Side-chain replacements in a minibinder against an ABC transporter ATPase

The target was an ABC transporter ATPase from Cytophagales, possibly a single domain of that protein.

Target sequence: MYIPYPQLPAASRVWIYAAPRPFNQAELQHIEATAPAFLDDWATHGSPMQASYHILQGQFLVLAVNEAVQAASGCSIDSSMGYIRSLEQQFSLSLTDRSQVYVLQEGRVQAIPVAALKQRIADGALTPESLLLNTLAATKGALEQHWQQAAGQSWLKRYFKKALA

Starting binder sequence: NEEFDDELEIYEEQFIMALRMQEKYSKRMRRYRRLMRNRGNLSDFQYQMLEALYRRAERKYEFYRRMAQLLAQILQRAQ

This is the structural model for those sequences.
């Protein structure tokens, strides 16, 4: 059952899918045209879930479920991946590549490969003050409260401590 | 404190492993989808096998995504 994103409680579970670039206008219109119908039919064992979508920075597609009403299952998660796959095919881009972290720099999203983190710290391109985007948020509340976080206050903080040692 | 620091190192290693596994299964999903697009060159059995492999890779991807979320929270809250 699709409901407007603001109506979901803060404890709602989220999945965040990062595009490699901002969605263009046609892609945004396609999501707006197709996501409510998918979410209306999105169910766990025939029981409808209260669900929504949201788009952050024009580039991150969020699916959200109020698990207090009906929790997602492995089968319902598989069906949401079917929807994500359809978008990947339609847009000719990946939404499931997790080899990147994302920082906000001068209002723009910059992707950093996970494999390059140590090098970017050594070069000074990634610093403890860099604004890390929390694509690992598990709930709507965490996403809204901690979407931007100083990298030195994140899971990256041990990388900076090791670089100083 | 040494036992605590050793535990955090294990969590960090598991976190990086979870990120690598997500990437591995993301690549597998893309590969299987590419092969499935050649539907006319596949028997019904071959297509069903690829679909099963794809869905298994999706479940593995989601498992490691959730593991990475949990471990990131643990590492972030650690002093």

All structures were computed rather than measured, and every judgement of binding is a prediction drawn from the modelled interface.

1. The first candidate carried E9->D, in the binder's first helix, where the glutamate had only grazed the target's R158. The verdict on this variant was an improved binder, as predicted against the starting design. D9 formed salt bridges with the target's R158 and K162, which suggests that the shorter side chain held its carboxylate in a better place between these basic groups. The candidate became the template, the design on which further replacements were made.

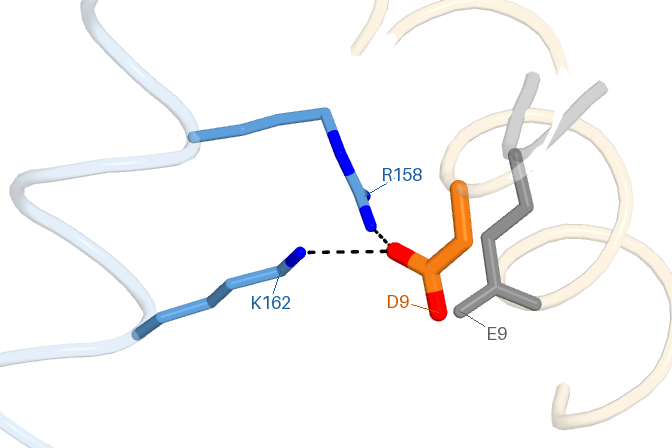
The binder's E9->D replacement beside target R158 and K162, with the old side chain in gray, the new one in orange and target residues in blue. In every panel, a dashed line is a polar contact in that particular model; the description keeps to bonds found in a majority of the models.

2. The next candidate combined E62->D/R65->E/A78->K. In the second helix, E62 had made a salt bridge with target R13, a hydrogen bond with W15 and a packing contact with I77, while R65 had rested on W15 near the like charge of R98. A78, in the binder's tail, had a backbone hydrogen bond to target K157. Within the binder, these changes greatly decreased the predicted affinity for the target. D62 kept R13 and I77 but lost the bond to W15, and E65 and K78 hardly reached the target. Weakened contact with W15 and K157 may explain the loss, although no single replacement could be blamed. The template was kept.

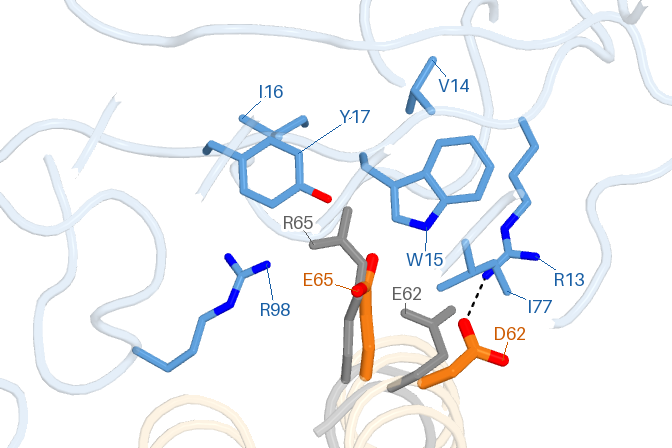
The binder's E62->D and R65->E replacements among target residues including R13, W15, I77 and R98.

3. Q22->D altered a first-helix glutamine that had packed against the target's R98 and hydrogen-bonded to it. With this replacement, the computed affinity stayed about where it was. D22 still lay against R98 and now formed a salt bridge with it. One polar interaction had apparently been traded for another of similar worth, and the template retained Q22.

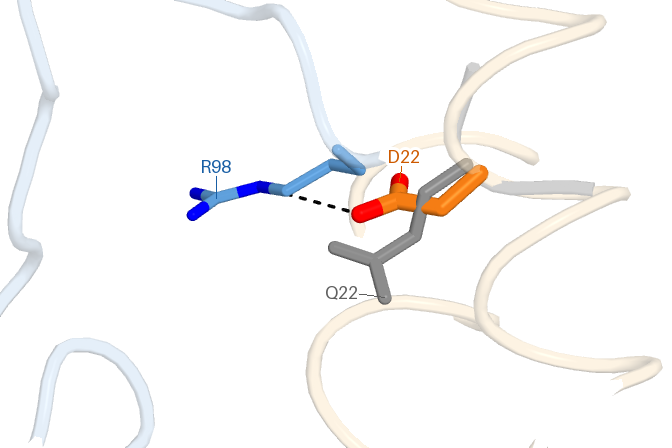
The binder's Q22->D replacement next to target R98.

4. A72->Y enlarged a second-helix alanine that had sat against the target's W155. On my reading of the prediction, this was a loss for binding. Y72 touched N134, L136 and W155 on the target and hydrogen-bonded to N134, but elsewhere the binder's L19, E58 and E62 lost contacts with target V114, M81 and W15, respectively. The ring may have been accommodated by shifting the binder, at a cost greater than the local gain. It was not carried forward.

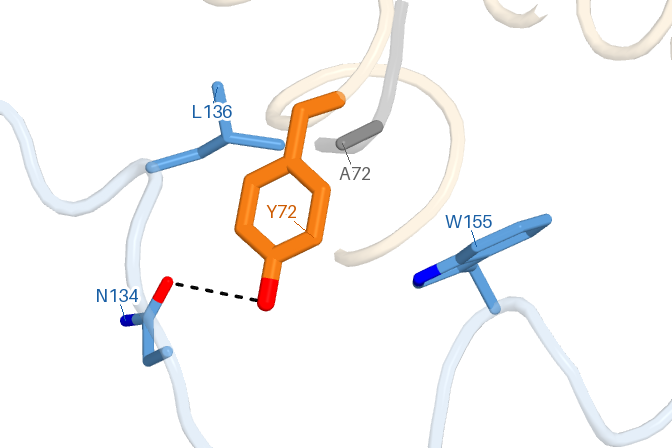
The binder's A72->Y replacement with target N134, L136 and W155.

5. One helical turn further on, L75->Y replaced a leucine that had also packed against target W155. When this variant was assessed, its predicted binding was far weaker than that of the template. Y75 contacted W155 and R158, but the binder's Q76 and A78 lost their backbone hydrogen bonds to target K157. The larger side chain probably pushed the end of the helix out of position, and leucine was retained.

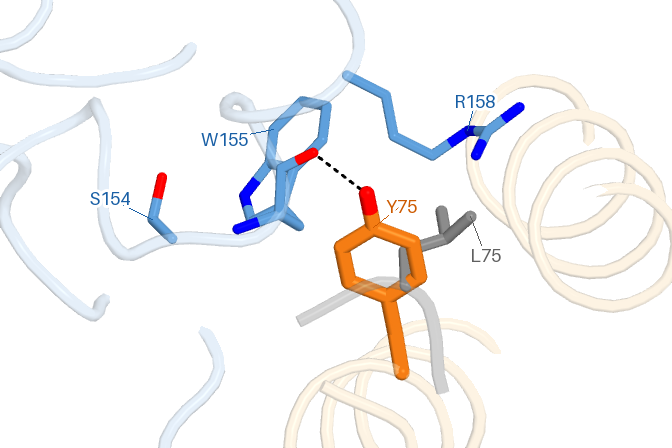
The binder's L75->Y replacement near target S154, W155 and R158.

6. Q69->H changed a second-helix glutamine that had lain against the target's L136 and A138 while hydrogen-bonding to the backbone of A137. The predicted verdict was a severely impaired binder. The complex could not be modelled with confidence, so no new contacts could be assigned. A rigid imidazole may be unable to reproduce the reach and bonding geometry of the glutamine amide. The template stood.

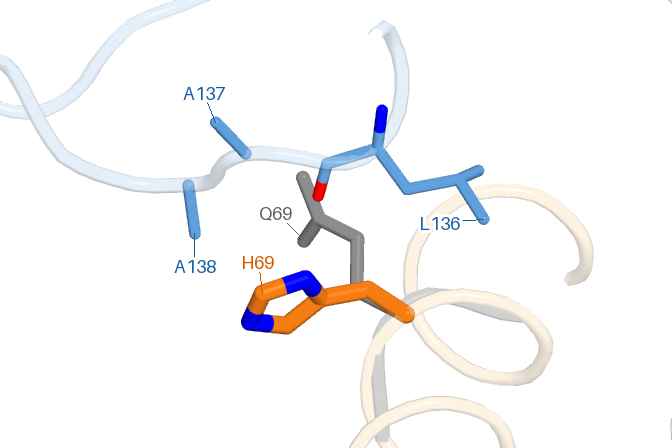
The binder's Q69->H replacement beside target L136, A137 and A138.

7. E62->D was then tested alone, shortening the glutamate that had engaged target R13, W15 and I77. This change decreased the binder's predicted affinity for the target. D62 kept only its packing against I77. Aspartate had managed the salt bridge to R13 in the second candidate, but in neither case did it hydrogen-bond to W15, so the length of glutamate seemed necessary to serve both partners. E62 was kept.

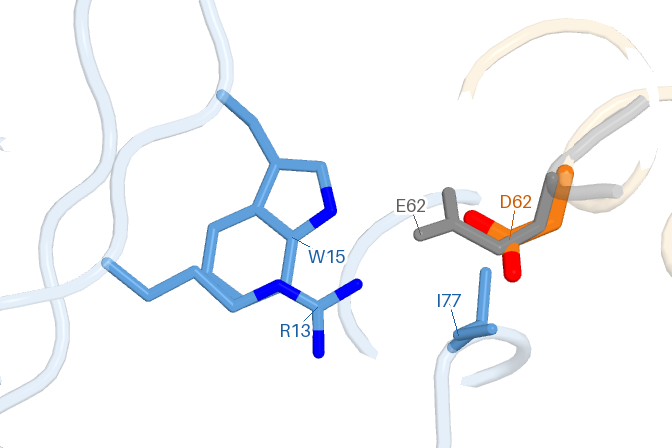
The binder's E62->D replacement with target R13, W15 and I77.

8. I16->W/L19->E/R65->I affected both helices. I16 and L19 had packed against the target's V114, and R65 against its W15, close to R98. With these replacements, the predicted affinity fell sharply. No reliable binding arrangement emerged. Crowding by tryptophan, a charge beside the nonpolar V114 and removal of the long arginine were all plausible causes, but they could not be separated. None was adopted.

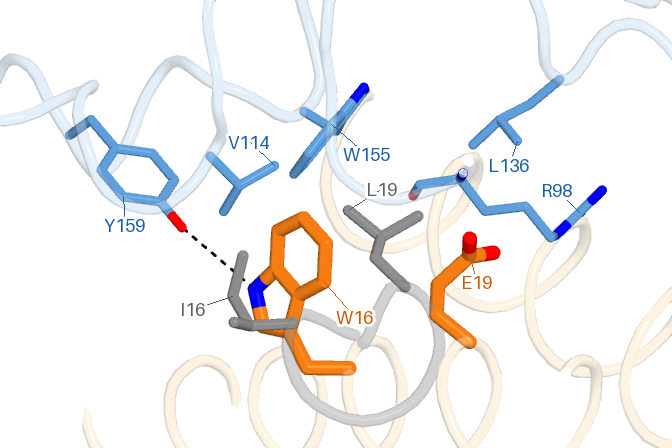
The binder's I16->W and L19->E replacements near target R98, V114, L136, W155 and Y159.

9. A72->L returned to the alanine facing target W155, this time with a branched aliphatic side chain. I read the computed result as a large loss for binding. The model gave no trustworthy placement of the binder. Together with the tyrosine result, this suggested that the helix approaches W155 too closely for a bulky residue, although size alone did not explain why leucine fared worse. Alanine remained.

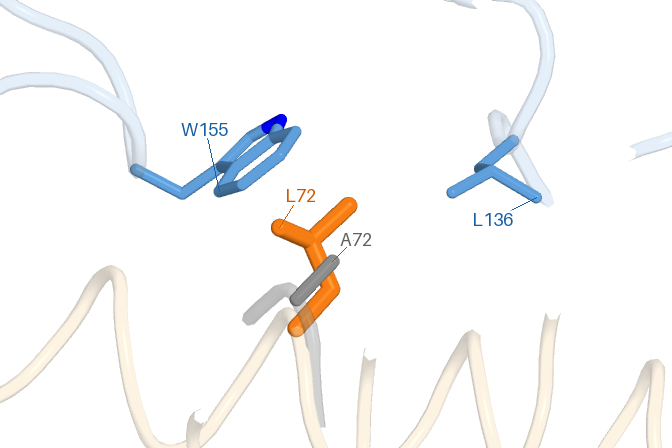
The binder's A72->L replacement beside target L136 and W155.

10. D9->Y replaced the aspartate that had formed salt bridges with target R158 and K162. The binding predicted for this variant was much weaker than the template's. Y9 found no stable partner, and the binder's D5 and L8 also lost their contacts with R158. A well-placed negative charge at position 9 therefore appeared to secure this whole stretch of helix, and D9 was retained.

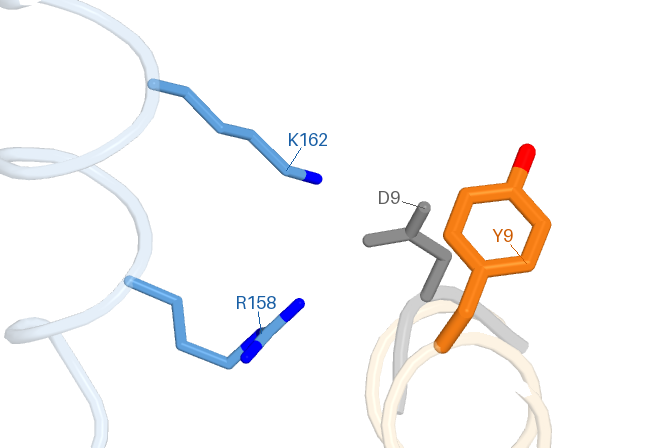
The binder's D9->Y replacement with target R158 and K162.

11. In D5->E/I16->L/Y54->K, the first-helix residues D5 and I16 had, respectively, formed a salt bridge with target R158 and packed against V114. Y54, in the second helix, had only brushed the target's D78, M81 and R85. The computed verdict was an improved binder. E5 reached K161 as well as R158, whereas L16 only skimmed V114 and Y159, and K54 had no consistent contact. Wider charge pairing by the longer acid is a plausible explanation, but it was not tested alone. All three replacements entered the template.

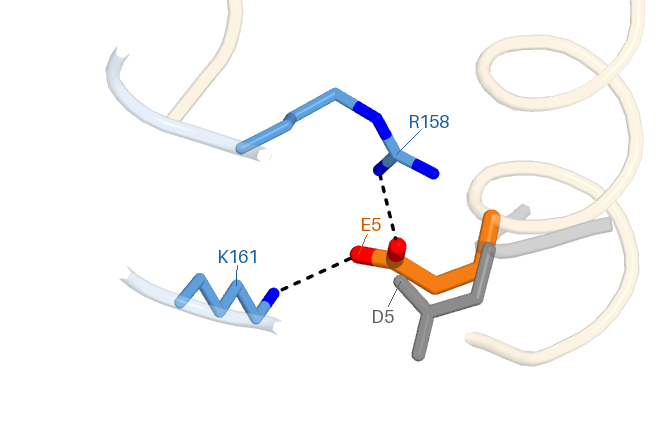
The binder's D5->E replacement beside target R158 and K161.

12. Q76->A trimmed a glutamine at the end of the second helix, which had packed against target S154 and made a backbone hydrogen bond to K157. The change did not appreciably alter the binder's predicted affinity. A76 preserved both interactions, implying that the position of the main chain mattered more here than the side-chain amide. The template kept Q76.

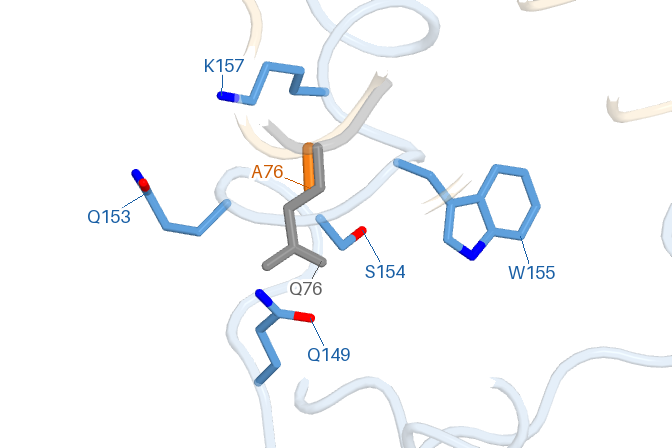
The binder's Q76->A replacement among target Q149, Q153, S154, W155 and K157.

13. S26->V/M29->N changed neighbouring turns of the first helix, where S26 had hydrogen-bonded to target T96 and M29 had packed against M81. With this pair, the modelled affinity rose. V26 packed against T96, and N29 added a hydrogen bond to target D78 while staying in contact with M81. The binder's E23 also gained hydrogen bonds to the backbone of target R98 and S99. The helix seemed to settle more favorably against this loop, although the credit could not be divided between the replacements. Both were carried forward.

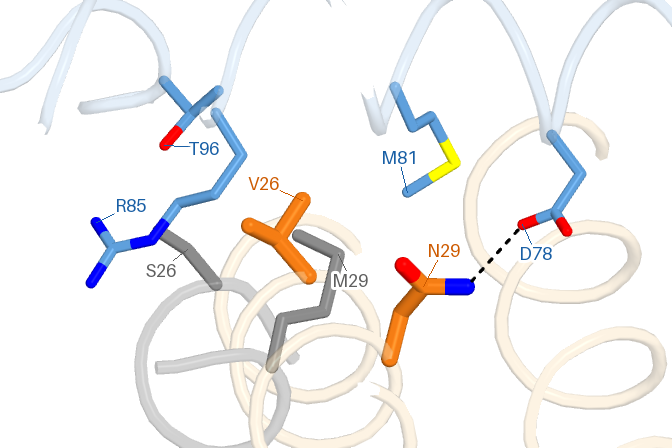
The binder's S26->V and M29->N replacements with target D78, M81, R85 and T96.

14. F15->M exchanged a first-helix phenylalanine that had lain against the target's L136 and W155. As I interpret the prediction, this was a loss for binding. M15 touched the same residues, so the local contacts alone did not account for the difference. A flat, rigid ring may fill this hydrophobic site better than a flexible thioether. F15 stayed in the template.

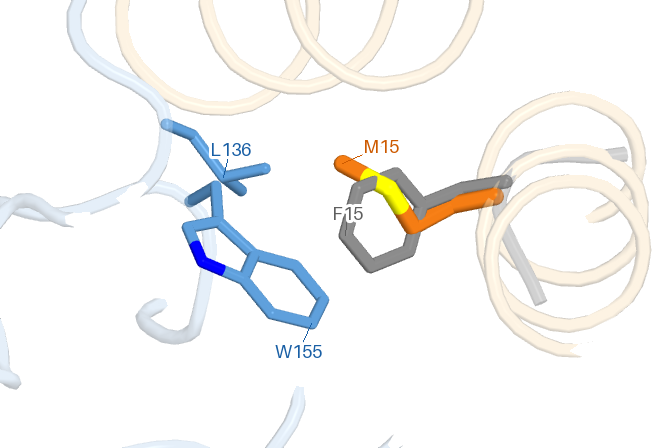
The binder's F15->M replacement against target L136 and W155.

15. E5->L/E12->D/L16->M lay along the first helix. E5 had formed salt bridges with target R158 and K161, E12 had done so with R158 and K162, and L16 had been in marginal contact with V114 and Y159. On assessment, this variant's expected binding was weaker than that of the template. L5 scarcely met R158, and D12 paired only with K162, while M16 packed against target V114, W155 and Y159. The added nonpolar contact apparently did not compensate for the lost charge pairs, though the individual effects were unresolved. The template was unchanged.

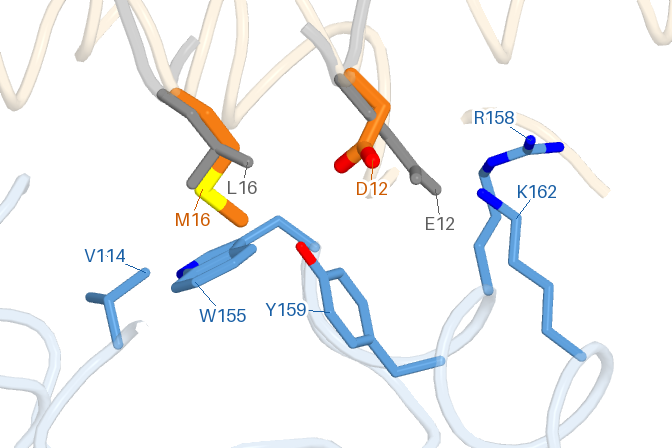
The binder's E12->D and L16->M replacements among target V114, W155, R158, Y159 and K162.

16. E58->A shortened a second-helix glutamate that had packed against the target's G74, I77, D78 and M81. The prediction returned a verdict of an improved binder. A58 still touched I77 and D78, and the binder's V26, K54 and R59 gained contacts with target M81, D78 and G74, respectively. Removing a carboxylate from beside D78 probably relieved repulsion and let the helices sit closer. This candidate became the template.

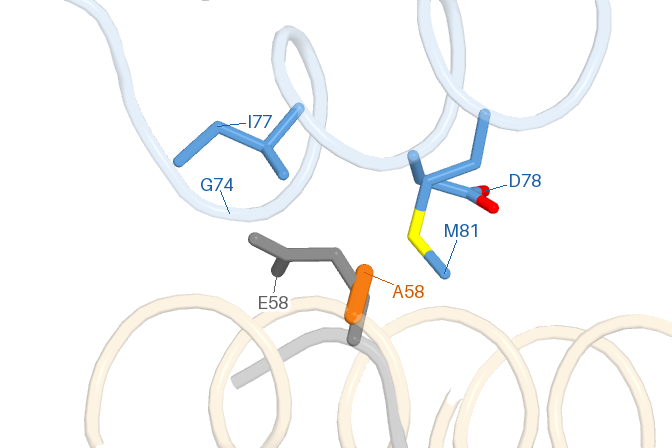
The binder's E58->A replacement with target G74, I77, D78 and M81.

The last template was the best design overall. It carried D5->E/E9->D/I16->L/S26->V/M29->N/Y54->K/E58->A, had a confidently modelled interface, and was predicted to bind far better than the starting design.

Final binder sequence: NEEFEDELDIYEEQFLMALRMQEKYVKRNRRYRRLMRNRGNLSDFQYQMLEALKRRAARKYEFYRRMAQLLAQILQRAQ

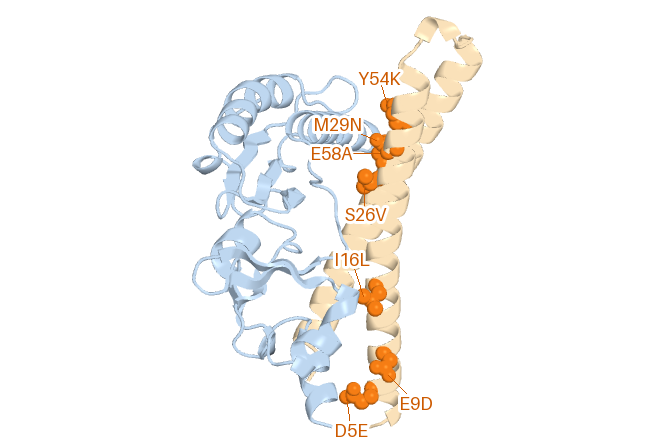
The whole final complex, with the target in pale blue, the binder in pale orange and the side chains that differ from the start as orange spheres.

Against this target, the predictions favored an acidic face at binder positions 5, 9 and 12, opposite the target's R158 and K162. The evidence was clearest for aspartate at 9, with glutamates at 5 and 12 supported only in combinations. Around target L136 and W155, they favored phenylalanine at 15, alanine at 72 and leucine at 75. Glutamine at 69 and glutamate at 62 appeared to supply the reach needed for the target's A137 backbone and for its R13 and W15, respectively. Near target D78, M81 and T96, the preferred residues were a small, uncharged alanine at 58 and the pair of valine at 26 and asparagine at 29. Position 22 tolerated aspartate, and position 76 tolerated alanine.

The predictions disfavored extra bulk at binder positions 72 and 75, histidine at 69, methionine at 15, a shortened acid at 62, removal of the charge at 9, and an acid at 58 facing target D78. New local contacts were a poor guide when they came at the expense of interactions elsewhere, such as the backbone hydrogen bonds between the end of the binder and target K157.